Antibody Fv design against the carrier domain of L-2-aminoadipate reductase

The target was the carrier domain of the L-2-aminoadipate reductase large subunit from Candida glabrata.

Target sequence: SEFNQQEREIRDLWLECLPTKPTSISPEDSFFDLGGHSILATKMIFTVKKQLNVELPLGTIFKYPTIKAFAAEVSRLK

Starting antibody Fv: VH: QVQLQQSGPDVVRPGVSVKISCKGSGYILNKNFIHWVKQSHAKSLEWIGVISAELDFIKYNQKFKGKAAITVDKSSSTAYLELARLTSEDSAIYYCASTSDQPYIDYWGQGTSVTVSS VL: DIVLTQSPATLSVTPGDSVSLSCRASQTVRNYLHWYQQKSHESPRLLIKYASTLESGIPSRFSGSGSGTDFTLSINSVETEDFGMYFCQQGLELPLTFGAGTKLELK

The site centred on the target's Gly36–His37 loop and the helical residues Ser38, Ile39, Leu40, Thr42, Lys43 and Phe46, flanked by Phe32, Asp33, Leu58 and Phe62. Below, antibody residues are marked heavy or light, and numbering is sequential along each chain.

All structures and changes in binding were computed, and none was checked by experiment. Each trial was compared with the parent sequence, meaning the best design up to that point.

Trial 1. Swapping light Arg30 to Asn and light Gly91 to Ile ranked worse. Light Arg30 had formed a salt bridge with target Asp33, which neutral Asn cannot do, and the light Gly91 backbone had hydrogen bonded to target Ser38. The variant could not be placed reliably, so its contacts were unknown.

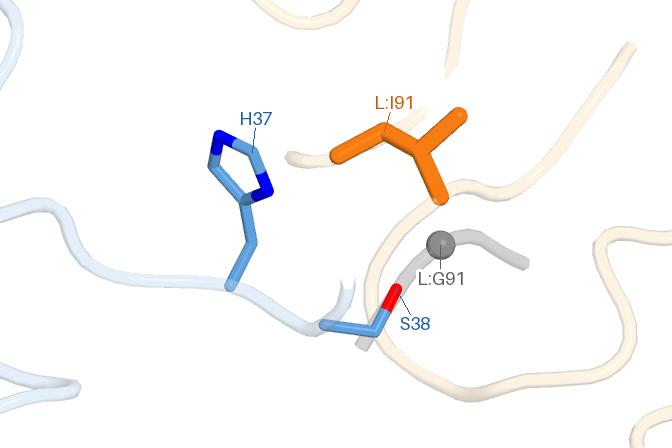
Light Gly91 to Ile near target His37 and Ser38, with the old side chain gray, the new one orange and target residues blue. Throughout, dashed lines are the polar contacts of just the one model drawn; the text goes by what most predictions agree on, which may be fewer bonds.

Trial 2. Heavy Asp101 to Gly, light Tyr50 to Phe and light Gly91 to Arg were together predicted to be strongly deleterious. Heavy Asp101, in CDR-H3, had lain against target Leu40 and paired with Lys43, and Gly has no side chain for either role. Light Tyr50 had only grazed target His37. No dependable pose emerged.

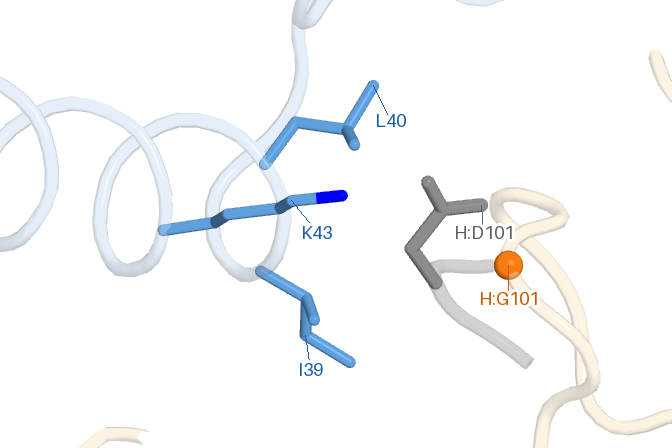
Heavy Asp101 to Gly near target Ile39, Leu40 and Lys43.

Trial 3. With heavy Leu55 to Pro, light Tyr32 to Trp and light Tyr50 to Arg, the Fv was less likely to bind, by the model. Heavy Leu55 had rested on target Lys43, and light Tyr32 had hydrogen bonded to the target Gly36 backbone. Pro could have strained CDR-H2, but the pose was too uncertain to tell.

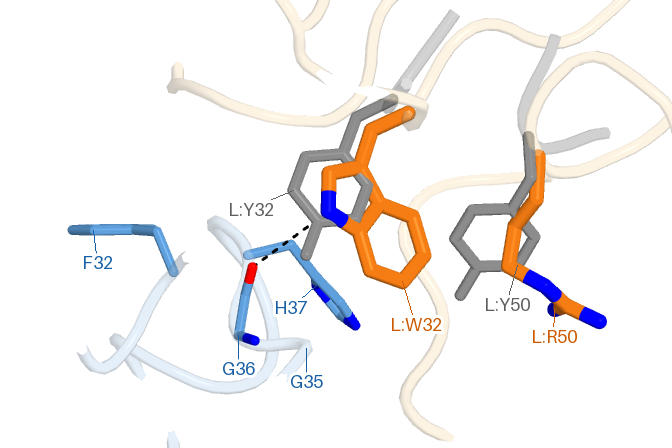
Light Tyr32 to Trp and light Tyr50 to Arg beside target Gly35, Gly36 and His37.

Trial 4. Heavy Pro103 to Val with light Tyr32 to Arg ranked worse. Both original rings had leaned on target His37. Val frees the backbone that Pro restrains, and Arg puts a flexible, charged chain in place of an aromatic ring. Without a trustworthy pose, neither could be blamed.

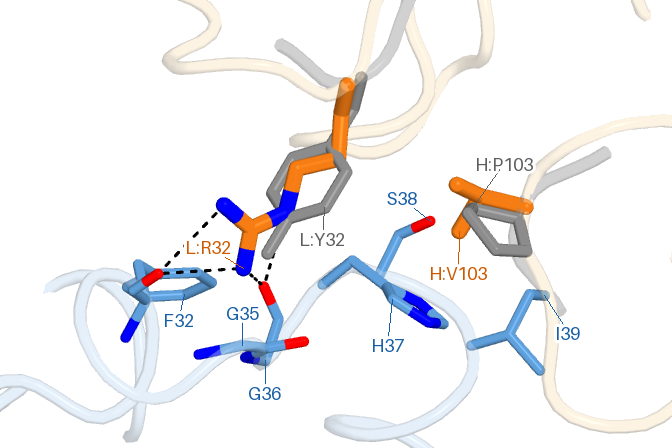
Light Tyr32 to Arg and heavy Pro103 to Val around target Gly36, His37 and Ser38.

Trial 5. The pairing of light Tyr32 to Asn and light Leu92 to Arg was predicted to be deleterious. Light Leu92 had packed against target Phe32 while its backbone bonded to Ser38. A charge may suit that nonpolar contact poorly, although the model left the arrangement unresolved.

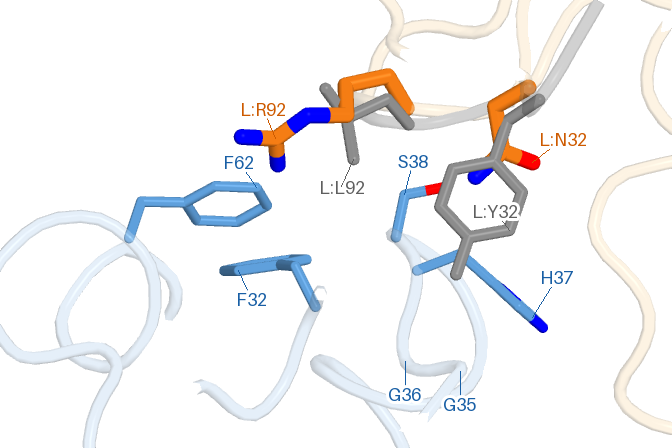
Light Leu92 to Arg and light Tyr32 to Asn near target Phe32, His37 and Ser38.

Trial 6. Heavy Leu55 to Ile, heavy Asp101 to Glu, heavy Gln102 to Tyr and light Leu92 to Met ranked worse as a set. Most were conservative, and Glu kept the charge that had paired with target Lys43. Tyr added bulk where heavy Gln102 had brushed target His37 and Ile39. No reliable pose was available to explain the result.

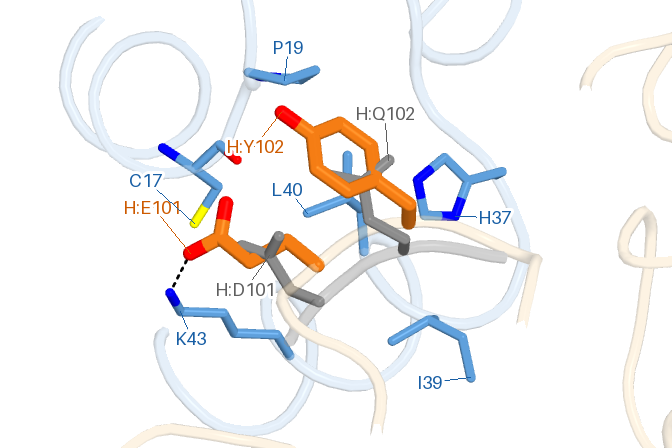
Heavy Asp101 to Glu and heavy Gln102 to Tyr near target His37, Ile39, Leu40 and Lys43.

Trial 7. Combining heavy Phe33 to Gly, heavy Asp101 to Leu, light Gly91 to Pro and light Leu94 to Arg made the Fv far less likely to bind, by the model. Heavy Phe33 had covered target Ile39, and light Leu94 had met target Ser38 and Leu58. Removing one hydrophobic side chain and charging the other plausibly hurt, but the variant's placement was uncertain.

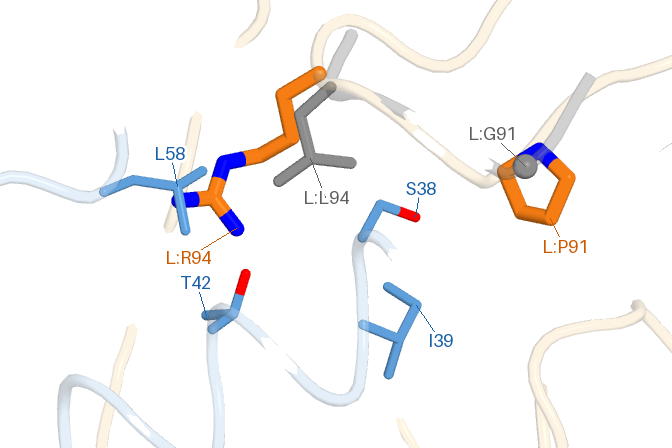
Light Leu94 to Arg and light Gly91 to Pro, laid onto the earlier design's pose, near target Ser38, Ile39 and Leu58.

Trial 8. Heavy Leu55 to Ile, heavy Phe57 to Tyr and light Glu93 to Ile ranked worse. The heavy pair had covered target Thr42, Lys43 and Phe46, while light Glu93 had touched target Phe62. Added branching or a new hydroxyl might have fitted poorly, though no firm pose showed this.

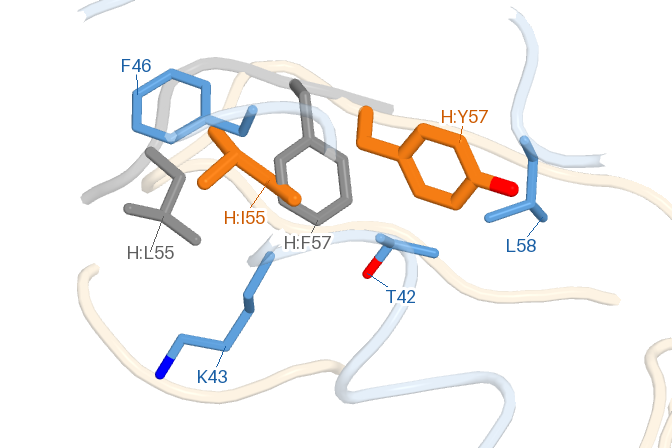
Heavy Leu55 to Ile and heavy Phe57 to Tyr near target Thr42, Lys43, Phe46 and Leu58.

Trial 9. Swapping heavy Pro103 to Gly and light Leu96 to Gly was predicted to be deleterious. The Pro had rested on target His37, and the Leu had lightly touched target Ser38. Glycines remove packing surface and may have loosened both CDR3 loops. The docking remained uncertain.

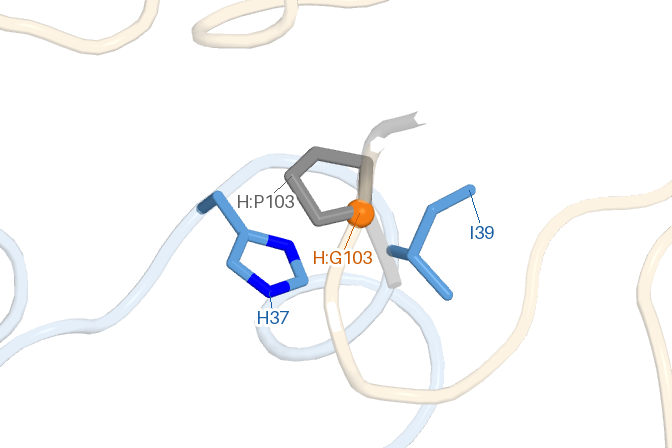
Heavy Pro103 to Gly beside target His37 and Ile39.

Trial 10. A variant with heavy Leu55 to Asp, light Gly91 to Ala, light Glu93 to Pro and light Leu94 to Ile ranked worse. Asp put a charge where Leu had packed on target Lys43, and the light swaps altered the CDR-L3 stretch facing target Ser38, Leu58 and Phe62. No convincing pose was found, so the parent sequence was still the starting design.

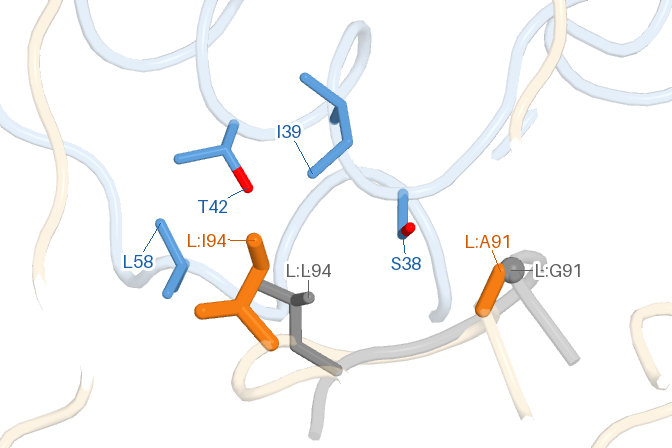
Light Leu94 to Ile and light Gly91 to Ala near target Ser38, Ile39 and Leu58.

Trial 11. Heavy Phe33 to Tyr, heavy Leu55 to Met and heavy Gln102 to Asn were together predicted to be beneficial. Tyr kept the packing on target Ile39 and added a hydrogen bond to Thr42. The longer, flexible Met reached target Phe46 as well as Lys43, while heavy Phe57 lost its Phe46 contact. Asn stayed peripheral. The new contacts probably helped, and all three swaps entered the parent sequence.

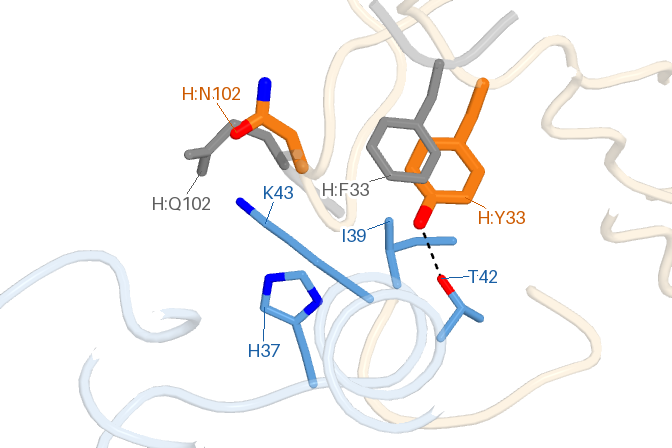
Heavy Phe33 to Tyr and heavy Gln102 to Asn near target His37, Ile39 and Thr42.

Trial 12. Light Tyr32 to Asn, light Leu92 to Met and light Glu93 to Gln ranked better and were carried forward. Asn gave up hydrogen bonds to the target Gly35 and Gly36 backbone and scarcely reached that loop. Met and Gln preserved the contacts with target Phe32, Ser38 and Phe62. The contacts did not explain the gain. The Asn and Met had each appeared in a poorer variant, so context evidently mattered.

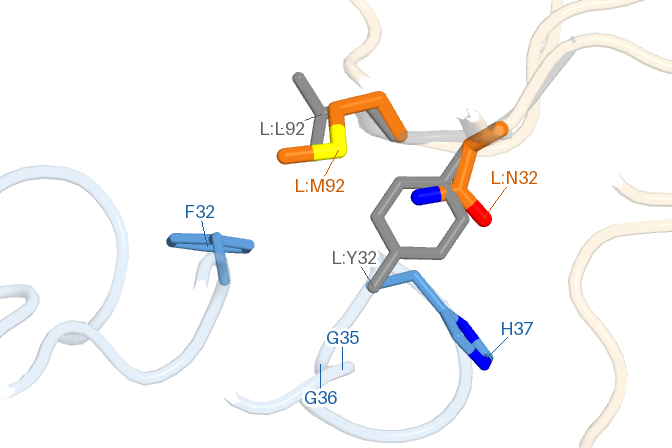
Light Leu92 to Met and light Tyr32 to Asn near target Phe32, Gly36 and His37.

Trial 13. With heavy Ser100 to Gly and light Leu94 to Phe, the Fv was more likely to bind, by the model. Leu had packed only on target Ser38 in this parent, whereas the larger ring also reached Ile39 and Leu58, probably filling a hydrophobic patch. Gly, like Ser, just skimmed target Ile39. Heavy Met55 gained contact with target Thr42, and heavy Tyr33 lost its hydrogen bond there. Both swaps were kept.

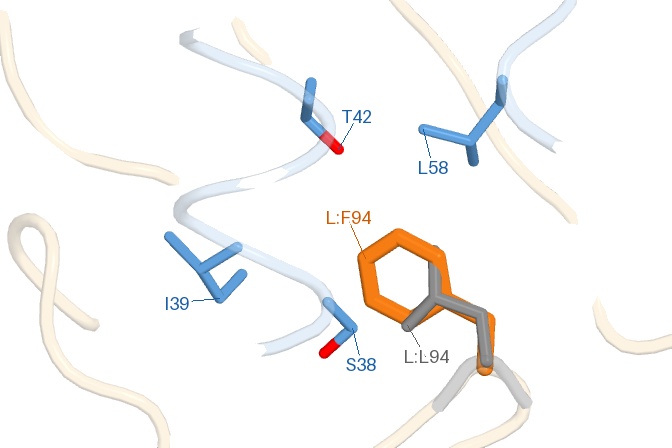
Light Leu94 to Phe among target Ser38, Ile39, Thr42 and Leu58.

Trial 14. Heavy Glu54 to Tyr, heavy Asp101 to Trp and light Thr53 to Gln ranked worse. Trp touched target Lys43 but lost the salt bridge, the Leu40 packing and the backbone hydrogen bond to His37. Tyr lost a faint contact with target Phe46, and Gln made no lasting contact. These losses apparently outweighed a restored bond from heavy Tyr33 to target Thr42.

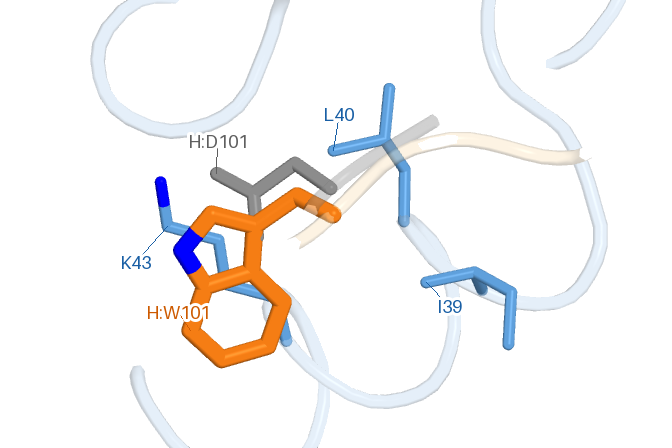
Heavy Asp101 to Trp beside target Ile39, Leu40 and Lys43.

Trial 15. Heavy Met55 to Trp, heavy Asn102 to Leu and light Gln93 to Val were predicted to be strongly deleterious. Met had spanned target Thr42, Lys43 and Phe46, but Trp held only Lys43, suggesting that the rigid ring fitted this helix face poorly. Leu and Val made the same contacts as their predecessors.

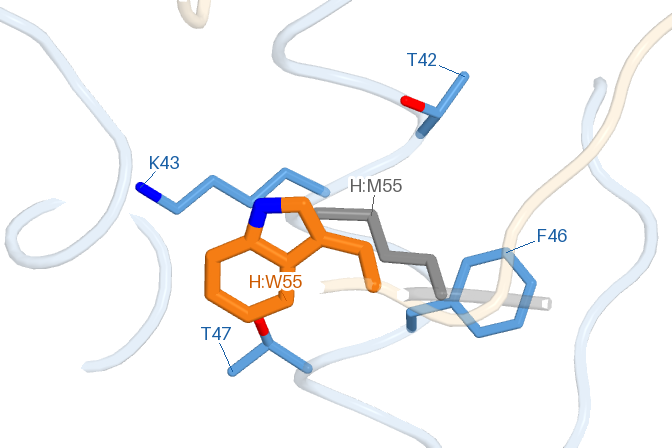
Heavy Met55 to Trp near target Thr42, Lys43 and Phe46.

Trial 16. Heavy Asp101 to Trp with light Gly91 to Ile ranked far worse. Trp again kept only packing on target Lys43, and heavy Met55 lost target Thr42. Ile bonded to target Ser38 and added packing on His37, and light Tyr50 gained a hydrogen bond to that histidine. More contact around His37 did not ensure a better prediction.

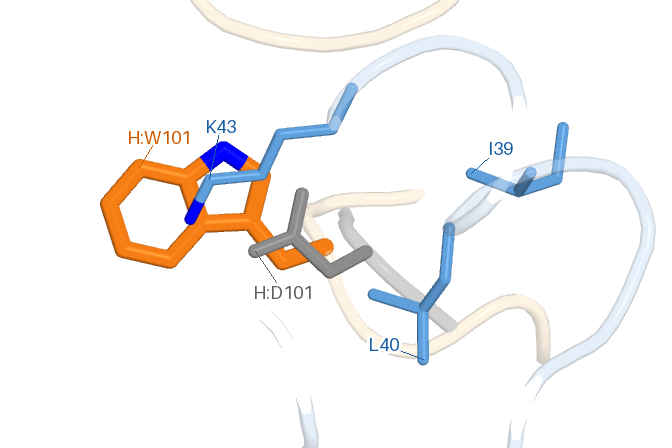
Heavy Asp101 to Trp with target Ile39, Leu40 and Lys43.

Trial 17. Light Arg30 to Lys and light Phe94 to Leu left the Fv less likely to bind, by the model. Lys preserved the salt bridge to target Asp33 and the packing on Phe32. Leu lost target Ile39 and Leu58, and heavy Tyr33 and Met55 no longer packed on target Thr42. Read alongside trial 13, this pointed to the Phe ring as useful, though neither trial changed it alone.

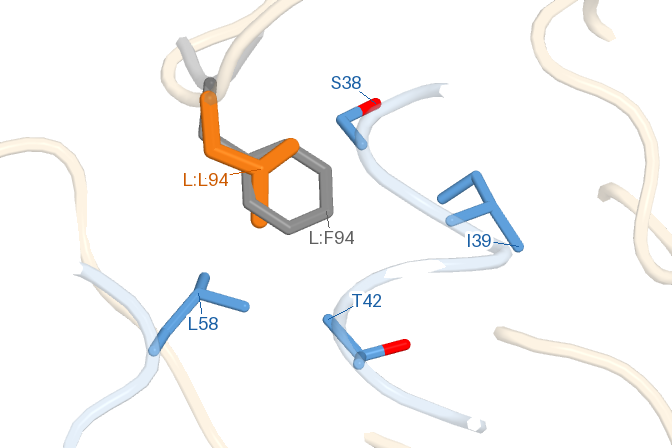
Light Phe94 to Leu among target Ser38, Ile39, Thr42 and Leu58.

Trial 18. Heavy Asp101 to Trp, light Arg30 to Asn, light Thr53 to Gln and light Pro95 to Glu ranked better, and all were kept. The salt bridges to target Lys43 and Asp33 disappeared, but here Trp retained the backbone bond to target His37 and packed on both Leu40 and Lys43. Heavy Tyr33 regained its bond to target Thr42, heavy Thr99 met target Ile39, and light Phe94 replaced light Gly91 as a backbone partner of target Ser38. Light Gln53 and Glu95 made no steady contact. Replacing the neighbouring Pro may have reshaped CDR-L3, but no swap was isolated.

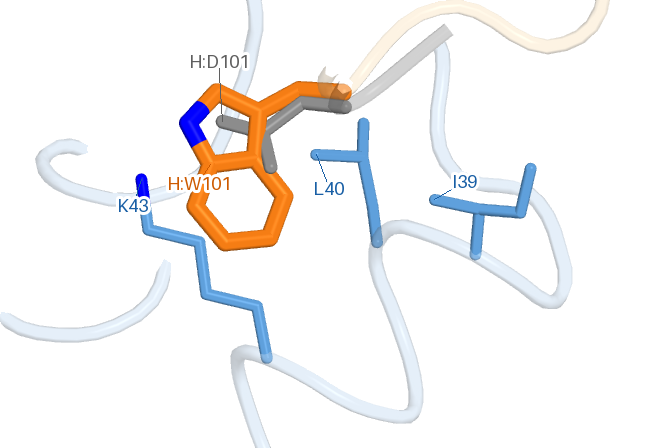
Heavy Asp101 to Trp near target Ile39, Leu40 and Lys43.

The best design combined the swaps from trials 11, 12, 13 and 18. It ranked far better than the start, and its predicted interface was confident.

Final sequence: VH: QVQLQQSGPDVVRPGVSVKISCKGSGYILNKNYIHWVKQSHAKSLEWIGVISAEMDFIKYNQKFKGKAAITVDKSSSTAYLELARLTSEDSAIYYCASTGWNPYIDYWGQGTSVTVSS VL: DIVLTQSPATLSVTPGDSVSLSCRASQTVNNNLHWYQQKSHESPRLLIKYASQLESGIPSRFSGSGSGTDFTLSINSVETEDFGMYFCQQGMQFELTFGAGTKLELK

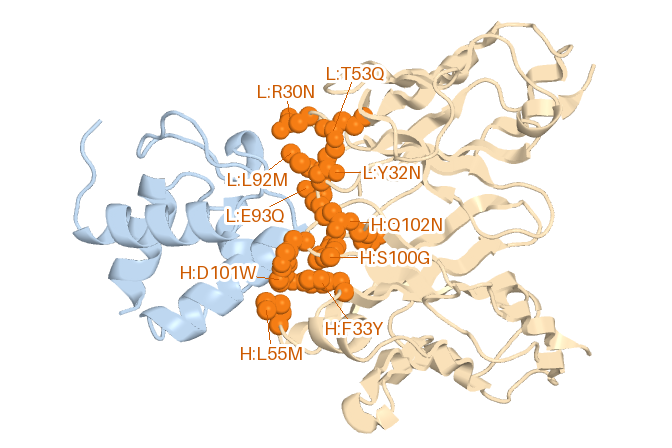
The whole final complex, with the target pale blue, the Fv pale orange and side chains that differ from the start as orange spheres.

The predictions favored hydrophobic cover of the target's helical face, anchored by backbone hydrogen bonds to His37 and Ser38. They favored aromatic rings around target Ile39: heavy Tyr33, which could also bond to Thr42, and light Phe94, which reached Leu58. Flexible, nonpolar Met suited heavy 55, over target Lys43 and Phe46, and light 92, against target Phe32. Heavy Phe57 covered target Thr42 and Leu58, heavy Pro103 rested on target His37, and neutral light Gln93 met target Phe62. Trp at heavy 101 featured in a gain only when it also held target Leu40 and His37, and neither starting salt bridge was essential in the model.

The predictions disfavored variants that replaced light Gly91, heavy Phe57 or heavy Pro103, put Arg at light 92 or 94, or put Trp at heavy 55. Because every trial combined swaps, these cautions applied to combinations more firmly than to any single residue.